The starting design was an antibody Fv modelled against a bacterial Photosynthesis system II assembly factor Ycf48/Hcf136-like domain-containing protein. All structures and outcomes described here came from computation, and none was measured in an experiment.

Target sequence, possibly one domain of the protein: MGQMINRGKEMIRISPKQPNKIEYSTNGGRSWNTRSSSSSYGDFSDLTENGKEILGTTSKGLYYSTNDGRSWNKRS

Starting design: VH: QITLKESGPTLVKPTQTLTLTCTFSGFSDSTKGVQDSWIRQPPGKALEWLALIFSLGNSSNNPSLKSRLTVTKDTSKNQVVLTMTNMDPVDTATYYCARELFDDFSDYWGQGTLVTVSS VL: DIQMTQSPSSLSTSVGDRVTITCRASQGFNGTLAWYQQKPGKAPKLLIYENGKLASGVASRFSGSGSGTDFTFTISSLQPEDVATYFCQQNTDDVYTFGQGTKLEIK

The predicted pose of the binder on its target:
Amino acid sequence: MGQMINRGKEMIRISPKQPNKIEYSTNGGRSWNTRSSSSSYGDFSDLTENGKEILGTTSKGLYYSTNDGRSWNKRS
Amino acid sequence: QITLKESGPTLVKPTQTLTLTCTFSGFSDSTKGVQDSWIRQPPGKALEWLALIFSLGNSSNNPSLKSRLTVTKDTSKNQVVLTMTNMDPVDTATYYCARELFDDFSDYWGQGTLVTVSS
Amino acid sequence: DIQMTQSPSSLSTSVGDRVTITCRASQGFNGTLAWYQQKPGKAPKLLIYENGKLASGVASRFSGSGSGTDFTFTISSLQPEDVATYFCQQNTDDVYTFGQGTKLEIK
């Protein structure tokens, strides 16, 4: 859906400056820390919640994360 | 066996450039889900963070040291390299490299290398 | 510019005692607080991450709590092997800051 989602106490987003980077915020988006940064996943264009996992649409396909965006696996 | 090892000179003269290499061994995939760091500790003093290095090799450097620090990452050699220009006696410290695994929050540190800056 | 201030700077107490170390941030920050243990002559070791979660293999006598600007590290029953300097550490915008450390000794 969009470049940002809410997960519990955190906001999680695709970095506006580096689309292969996932960032998080615990202060309502006032500042952001790196959650993951890897060329292995490609450039993210969309993040969507899917139950207990996050789906990430990337330039290399559809990925999912079960650990709030810390690492990603390709959806078959 | 997982290990990190810092290597480079142990004595540097003021104004010289320090280059330290951290070599990682025993990790299954160093391109994924890791964050590397350089940290220093002057004798008897607090830890001071120098840089974070992400899986892609981009870095976040300590702003108080700004242009003095350059960090590069070579995943094919399992190495991260710190370059620090214009060394001064106040930069005398033990220099550590460390790796944090994002998946389970394990951290691994090298033994550290003491770098002395004196004439 | 976030500064982390630890209290006390040093502490001497007995085996079996409850130990409390505090860490105060100069302002609220994004991210989480970690606690590190550094035994004499050794590299630091992560004990607590995300304010209060135990790192892998860390004994349950260690705990952390707090939020905002005030954070607490506790050893429920001090053991001889816990002699070390303890550091808190925060991150904001991928900039890490350590506290000045608390040296813990046994009487």

Binder residues carry H: for the heavy chain or L: for the light chain, and target residues have no prefix. Numbering runs sequentially along each chain.

On the heavy side, H:K32 in CDR-H1 lay against Y41, while in CDR-H2, H:F54 rested on T34 and H:L56 on S38 and S39. CDR-H3 set H:F102 and H:F105 against R70 and hydrogen-bonded to S71 through H:D103. The light chain's contacts were largely polar: CDR-L1 met the loop around T26, L:E50 in CDR-L2 formed a salt bridge with R70, and CDR-L3 hydrogen-bonded to the strand carrying N33 and T34. Each design was compared with the parent sequence, meaning the best one up to that point.

The first design combined H:L56K with H:N58Q and scored below the start. A charged lysine replaced the leucine against S38 and S39, and the amide that grazed S37 grew longer. The variant could not be placed confidently on the target, so its new contacts were unknown.

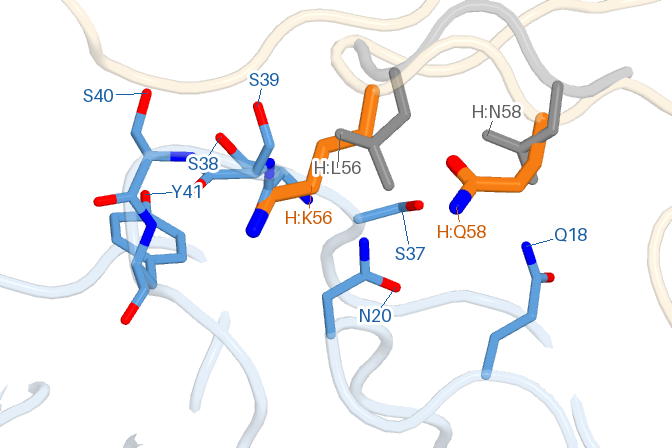
H:L56K and H:N58Q laid onto the earlier pose near S37, S38 and S39, with old side chains in gray, new ones in orange and target residues in blue. Dashes in these pictures mark polar contacts in a single prediction; the discussion ignores those that don't recur across predictions.

H:K32D with L:D94V ranked worse and gave no reliable pose. L:D94 had hydrogen-bonded to both the backbone and the side chain of T34, which a valine side chain cannot do. Shortening H:K32 and reversing its charge may also have cost the contact with Y41.

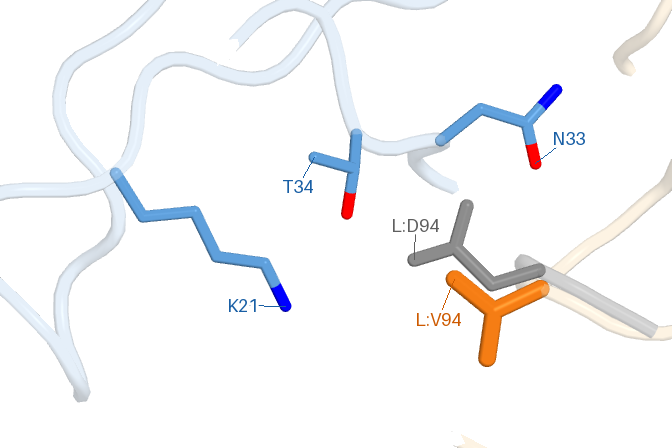
L:D94V laid onto the earlier pose beside K21, N33 and T34.

With H:L56I and L:N91E, the modelled interface deteriorated. Isoleucine branches closer to the backbone than the leucine that lay on S38 and S39, and glutamate added charge where CDR-L3 had just brushed Y24 and N33. With the placement uncertain, neither change could be singled out.

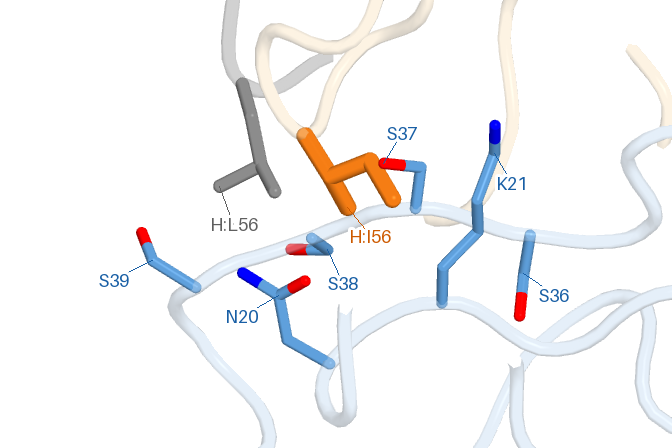
H:L56I near S38 and S39, overlaid on the earlier pose.

The pair L:F29L and L:E50R underperformed in silico. L:F29 had hardly reached T26, whereas L:E50 had paired with R70. No dependable pose emerged, but turning that salt bridge into a meeting of positive charges was the likelier problem.

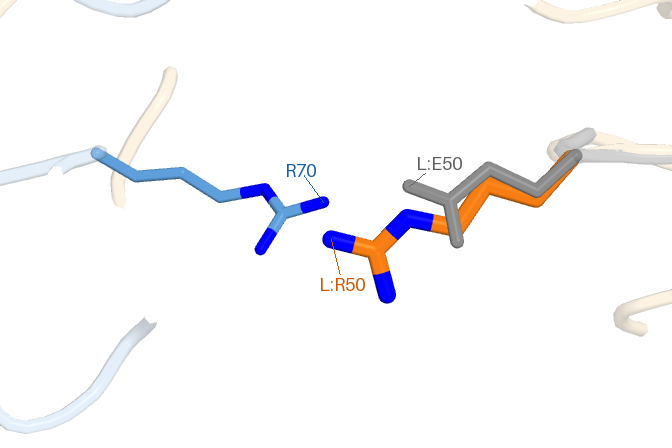
L:E50R and R70, shown in the earlier pose.

Next came H:D103I and L:E50D, which scored below the parent sequence and left the pose unresolved. Isoleucine could not supply the side-chain hydrogen bond to S71. Aspartate kept the charge of L:E50, but may have been too short to reach R70 well.

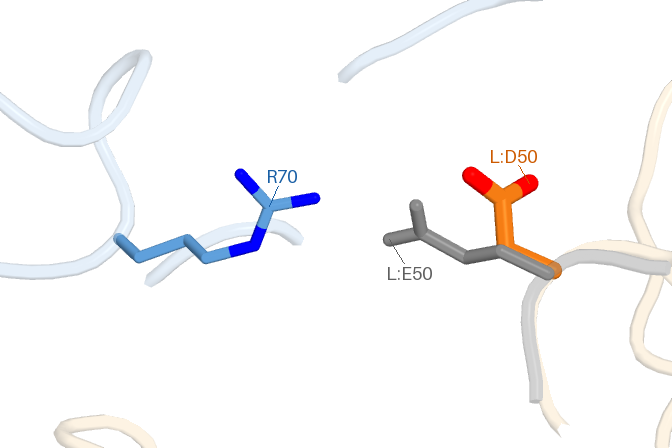
L:E50D laid onto the earlier pose next to R70.

A design carrying H:F54T and H:N58G ranked worse. It removed the aromatic ring from T34 and put a flexible glycine near S37. Lost packing or a looser CDR-H2 could explain the result, though there was no trustworthy structure to check.

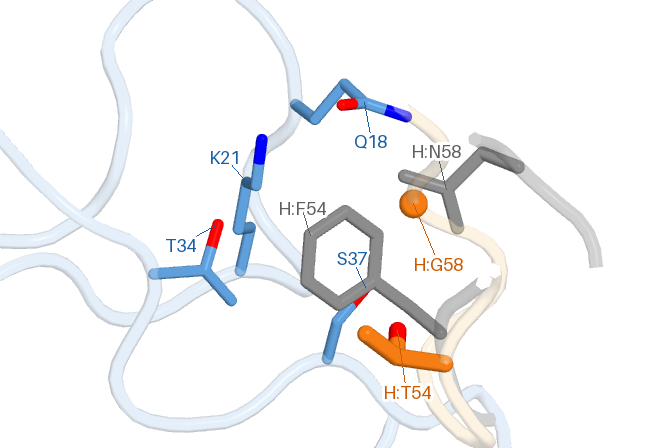
H:F54T and H:N58G in the earlier pose, with Q18, K21, T34 and S37.

H:F105D together with L:D93H underperformed, with no confident placement. An acid near R70 might look attractive, but it replaced a ring that had lain against that arginine. L:D93 had bonded to N33 through its backbone, so the part played by histidine was unclear.

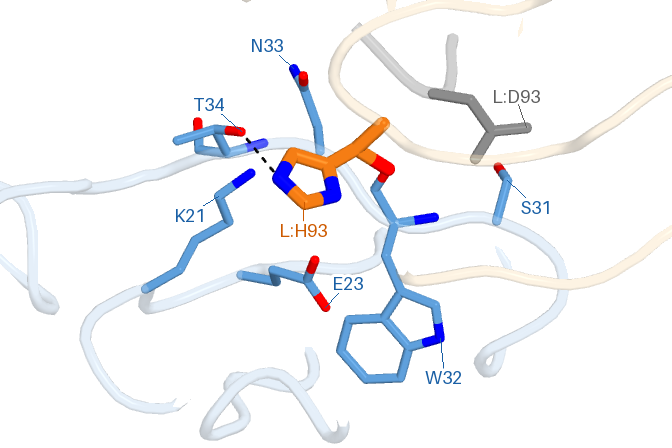
L:D93H with S31, W32, N33 and T34.

When H:F105N was paired with L:D94V, the modelled interface deteriorated. The design gave up both the ring against R70 and the carboxylate that bonded to T34. Its pose was uncertain, and either loss could have mattered.

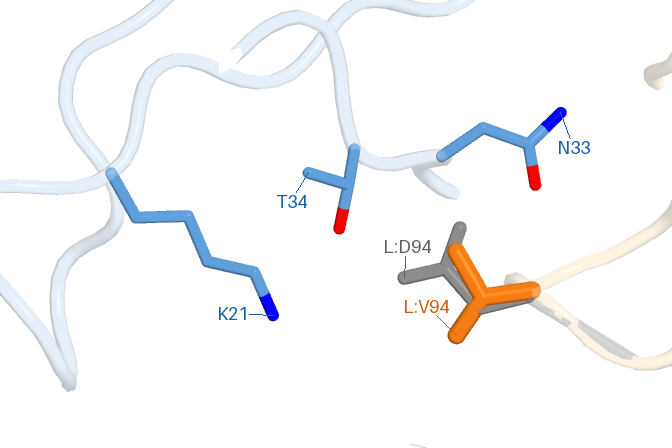
L:D94V near N33 and T34, overlaid on the earlier pose.

H:T31D and L:N30E scored far above the start, and this design became the parent sequence. H:T31 had made no steady contact, but the backbone of H:D31 hydrogen-bonded to S38 and S40. L:N30 had bonded to T26, S31 and N33. Its replacement stayed against N27, bonded to T26 through its own backbone and formed a salt bridge with R30, a pairing suited to a long acidic side chain.

Elsewhere, H:K32 gained contacts with S71 and the W72 backbone, and H:N58 bonded to Q18, while L:G31 lost its bond to T26. The spread of gains suggested a better overall seating, which could not be credited to one change alone.

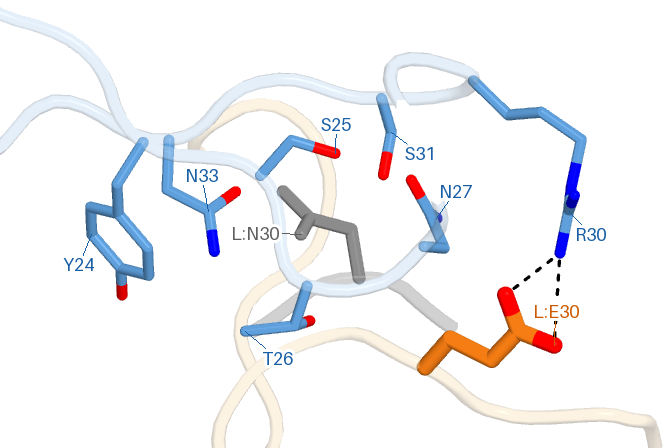
L:N30E with T26, N27, R30, S31 and N33.

Adding H:S55D and H:N58H improved the modelled interface, and both were carried forward. H:D55 only skimmed S37, as the serine had. The histidine ring lay against Q18 in place of the asparagine's hydrogen bond. The benefit may have been partly indirect, since H:F54 now reached K21 and the H:K32 backbone bonded to Y41.

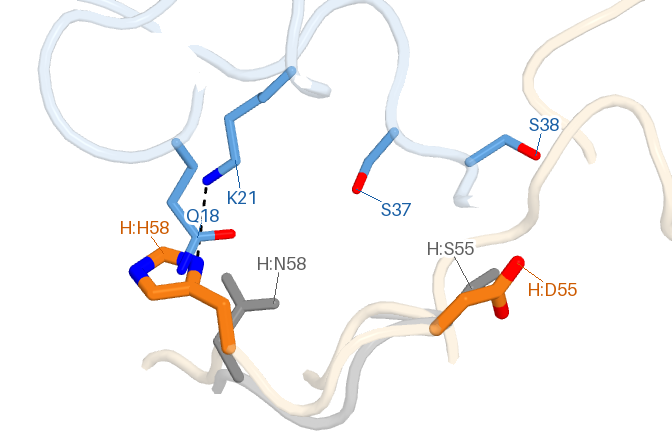
H:N58H and H:S55D with Q18, K21, S37 and S38.

H:F54S with L:N91F ranked far worse than this parent sequence and could not be placed reliably. Serine was probably too small to replace a ring spanning K21, T34 and S37. Phenylalanine, meanwhile, may have crowded the spot where L:N91 had nestled against N33 and bonded to it through the backbone.

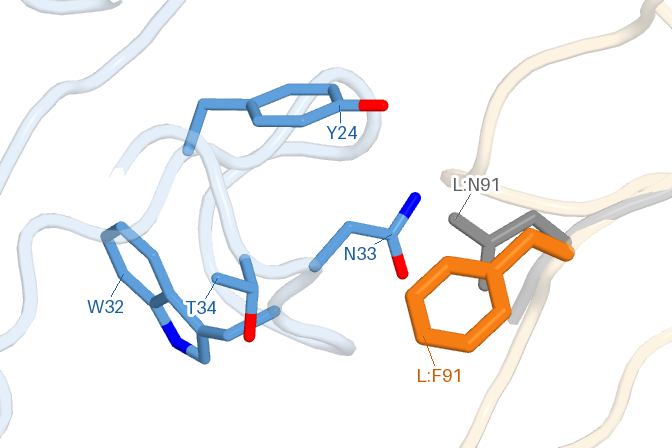
L:N91F laid onto the earlier pose among Y24, W32, N33 and T34.

The combination of H:D31P and H:F54S scored far below the parent sequence, with no clear pose. Besides losing the same ring, it put proline where the backbone had bonded to S38 and S40. Proline lacks an amide hydrogen and restricts loop shape, so it may have added to the damage.

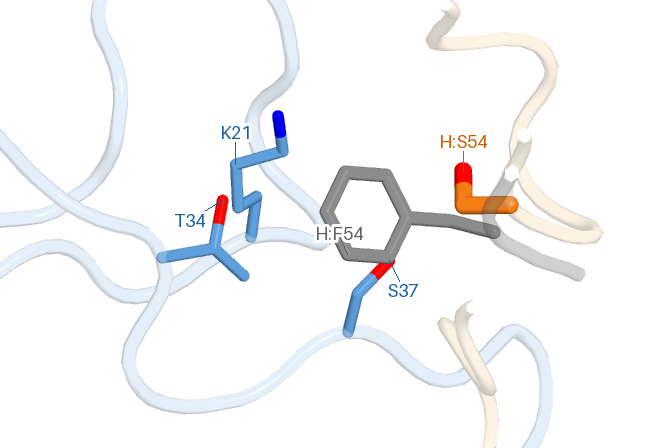
H:F54S in the earlier pose, with K21, T34 and S37.

H:D31E and L:G31V outperformed the parent sequence in silico and were both kept. H:E31 preserved the backbone bonds to S38 and S40, and L:V31 made no steady contact where glycine had grazed T26. These contacts did not explain the gain, but CDR-L1 may have settled differently: L:F29 came to rest on R30 and the L:E30 backbone bonded to N27, while L:T32 lost a bond to Y24.

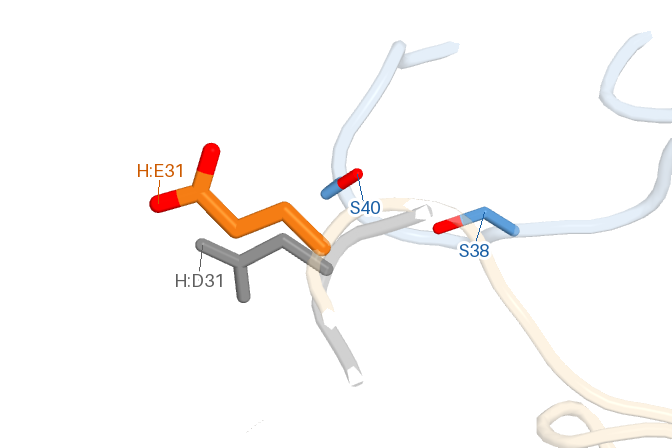
H:D31E with S38 and S40.

With L:T32V and L:D94Y, the modelled interface deteriorated sharply. Valine matches threonine in shape but lacks the hydroxyl suited to bonding with N33, and a bulky tyrosine replaced the aspartate that held T34. Disrupted bonding along this strand was a plausible cause, although the new contacts could not be established.

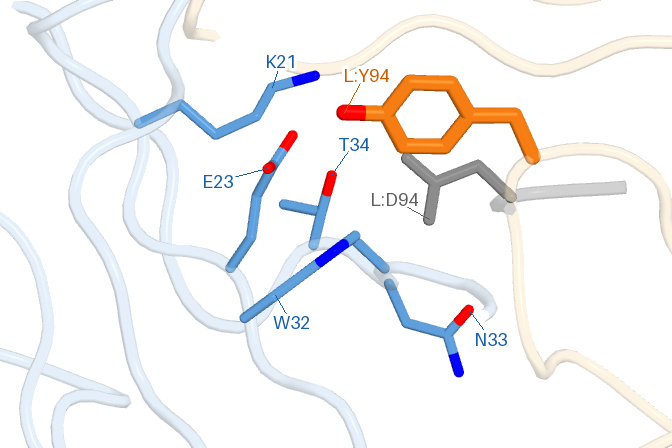
L:D94Y overlaid on the earlier pose near W32, N33 and T34.

H:H58N plus L:D94S ranked far worse and yielded no dependable pose. The first change removed a histidine that by now both touched Q18 and hydrogen-bonded to it. The second kept a polar group near T34, but serine may have lacked the reach or charge to stand in for aspartate.

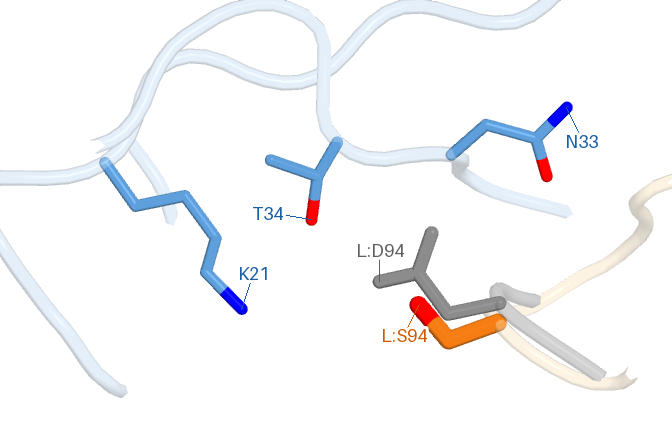
L:D94S laid onto the earlier pose beside K21, N33 and T34.

The design with H:L56H and L:K53D underperformed by a wide margin. Locally the charge swap looked helpful, as L:K53 had sat near the like-charged R70 and L:D53 formed a salt bridge with K9. However, the binder shifted, and H:H56 lay on S37 and S38 where leucine had met N20 and S39. H:E31 lost its bonds to S38 and S40, and H:K32 left S71. New contacts with R70, N27 and T26 apparently did not compensate.

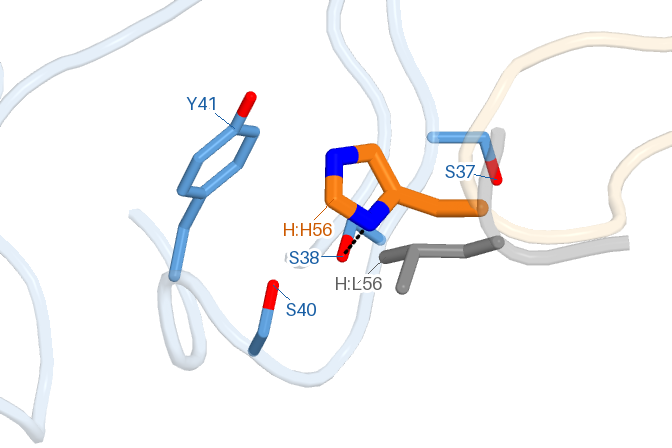
H:L56H with S37, S38, S40 and Y41, the old binder laid onto the new pose.

H:L56Y and H:F105W scored far below the parent sequence. Both enlarged a side chain, one resting on N20 and S39 and the other by now only just reaching R70. Crowding was a reasonable guess, but the pose was too uncertain to confirm it.

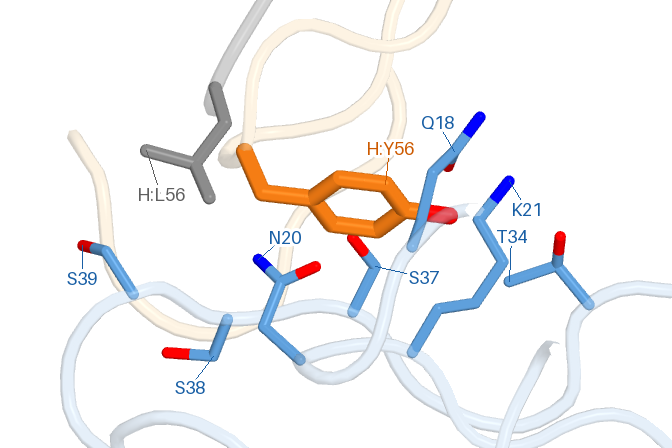
H:L56Y in the earlier pose, with N20, S37, S38 and S39.

The best design overall carried H:T31E, H:S55D, H:N58H, L:N30E and L:G31V relative to the start. It ranked far better than the start, and its interface was predicted with confidence.

Final design: VH: QITLKESGPTLVKPTQTLTLTCTFSGFSDSEKGVQDSWIRQPPGKALEWLALIFDLGHSSNNPSLKSRLTVTKDTSKNQVVLTMTNMDPVDTATYYCARELFDDFSDYWGQGTLVTVSS VL: DIQMTQSPSSLSTSVGDRVTITCRASQGFEVTLAWYQQKPGKAPKLLIYENGKLASGVASRFSGSGSGTDFTFTISSLQPEDVATYFCQQNTDDVYTFGQGTKLEIK

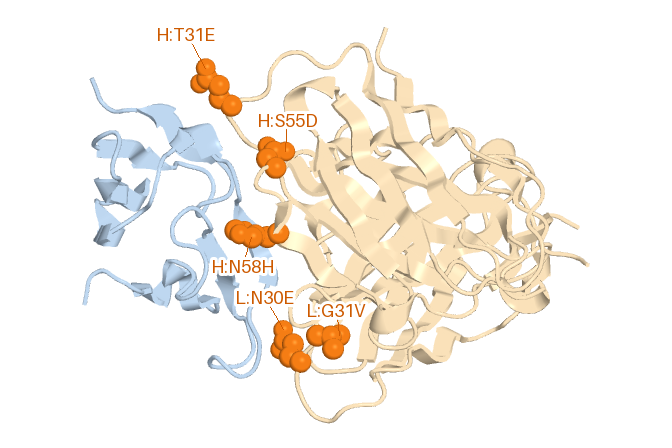
The whole final complex, with the target in pale blue, the binder in pale orange and side chains that differ from the start as orange spheres.

Because changes came in pairs, the preferences at single positions remained inferences. Along the N33 and T34 strand, the predictions favored compact polar residues: L:T32, L:N91, L:D93 and L:D94. They also favored keeping glutamate at L:E50 to pair with R35 and R70, aspartate at H:D103 for N67 and S71, and the long H:K32 for S71, W72 and N73. Packing came from the rings of H:F54 and H:F102 around T34 and S37, H:H58 on Q18, L:F29 on R30, and a leucine at H:L56 against N20 and S39. The acidic H:E31 and L:E30 belonged to the best design too, although their final hydrogen bonds ran through the backbone and the salt bridge to R30 did not persist.

The predictions disfavored designs that shrank H:F54, replaced H:L56, H:F105 or L:D94, shortened L:E50 or reversed its charge, or put charge or bulk at L:N91. They favored keeping the binder seated on both the N33 strand and the S38 to S40 stretch, even over a design that offered a new salt bridge elsewhere.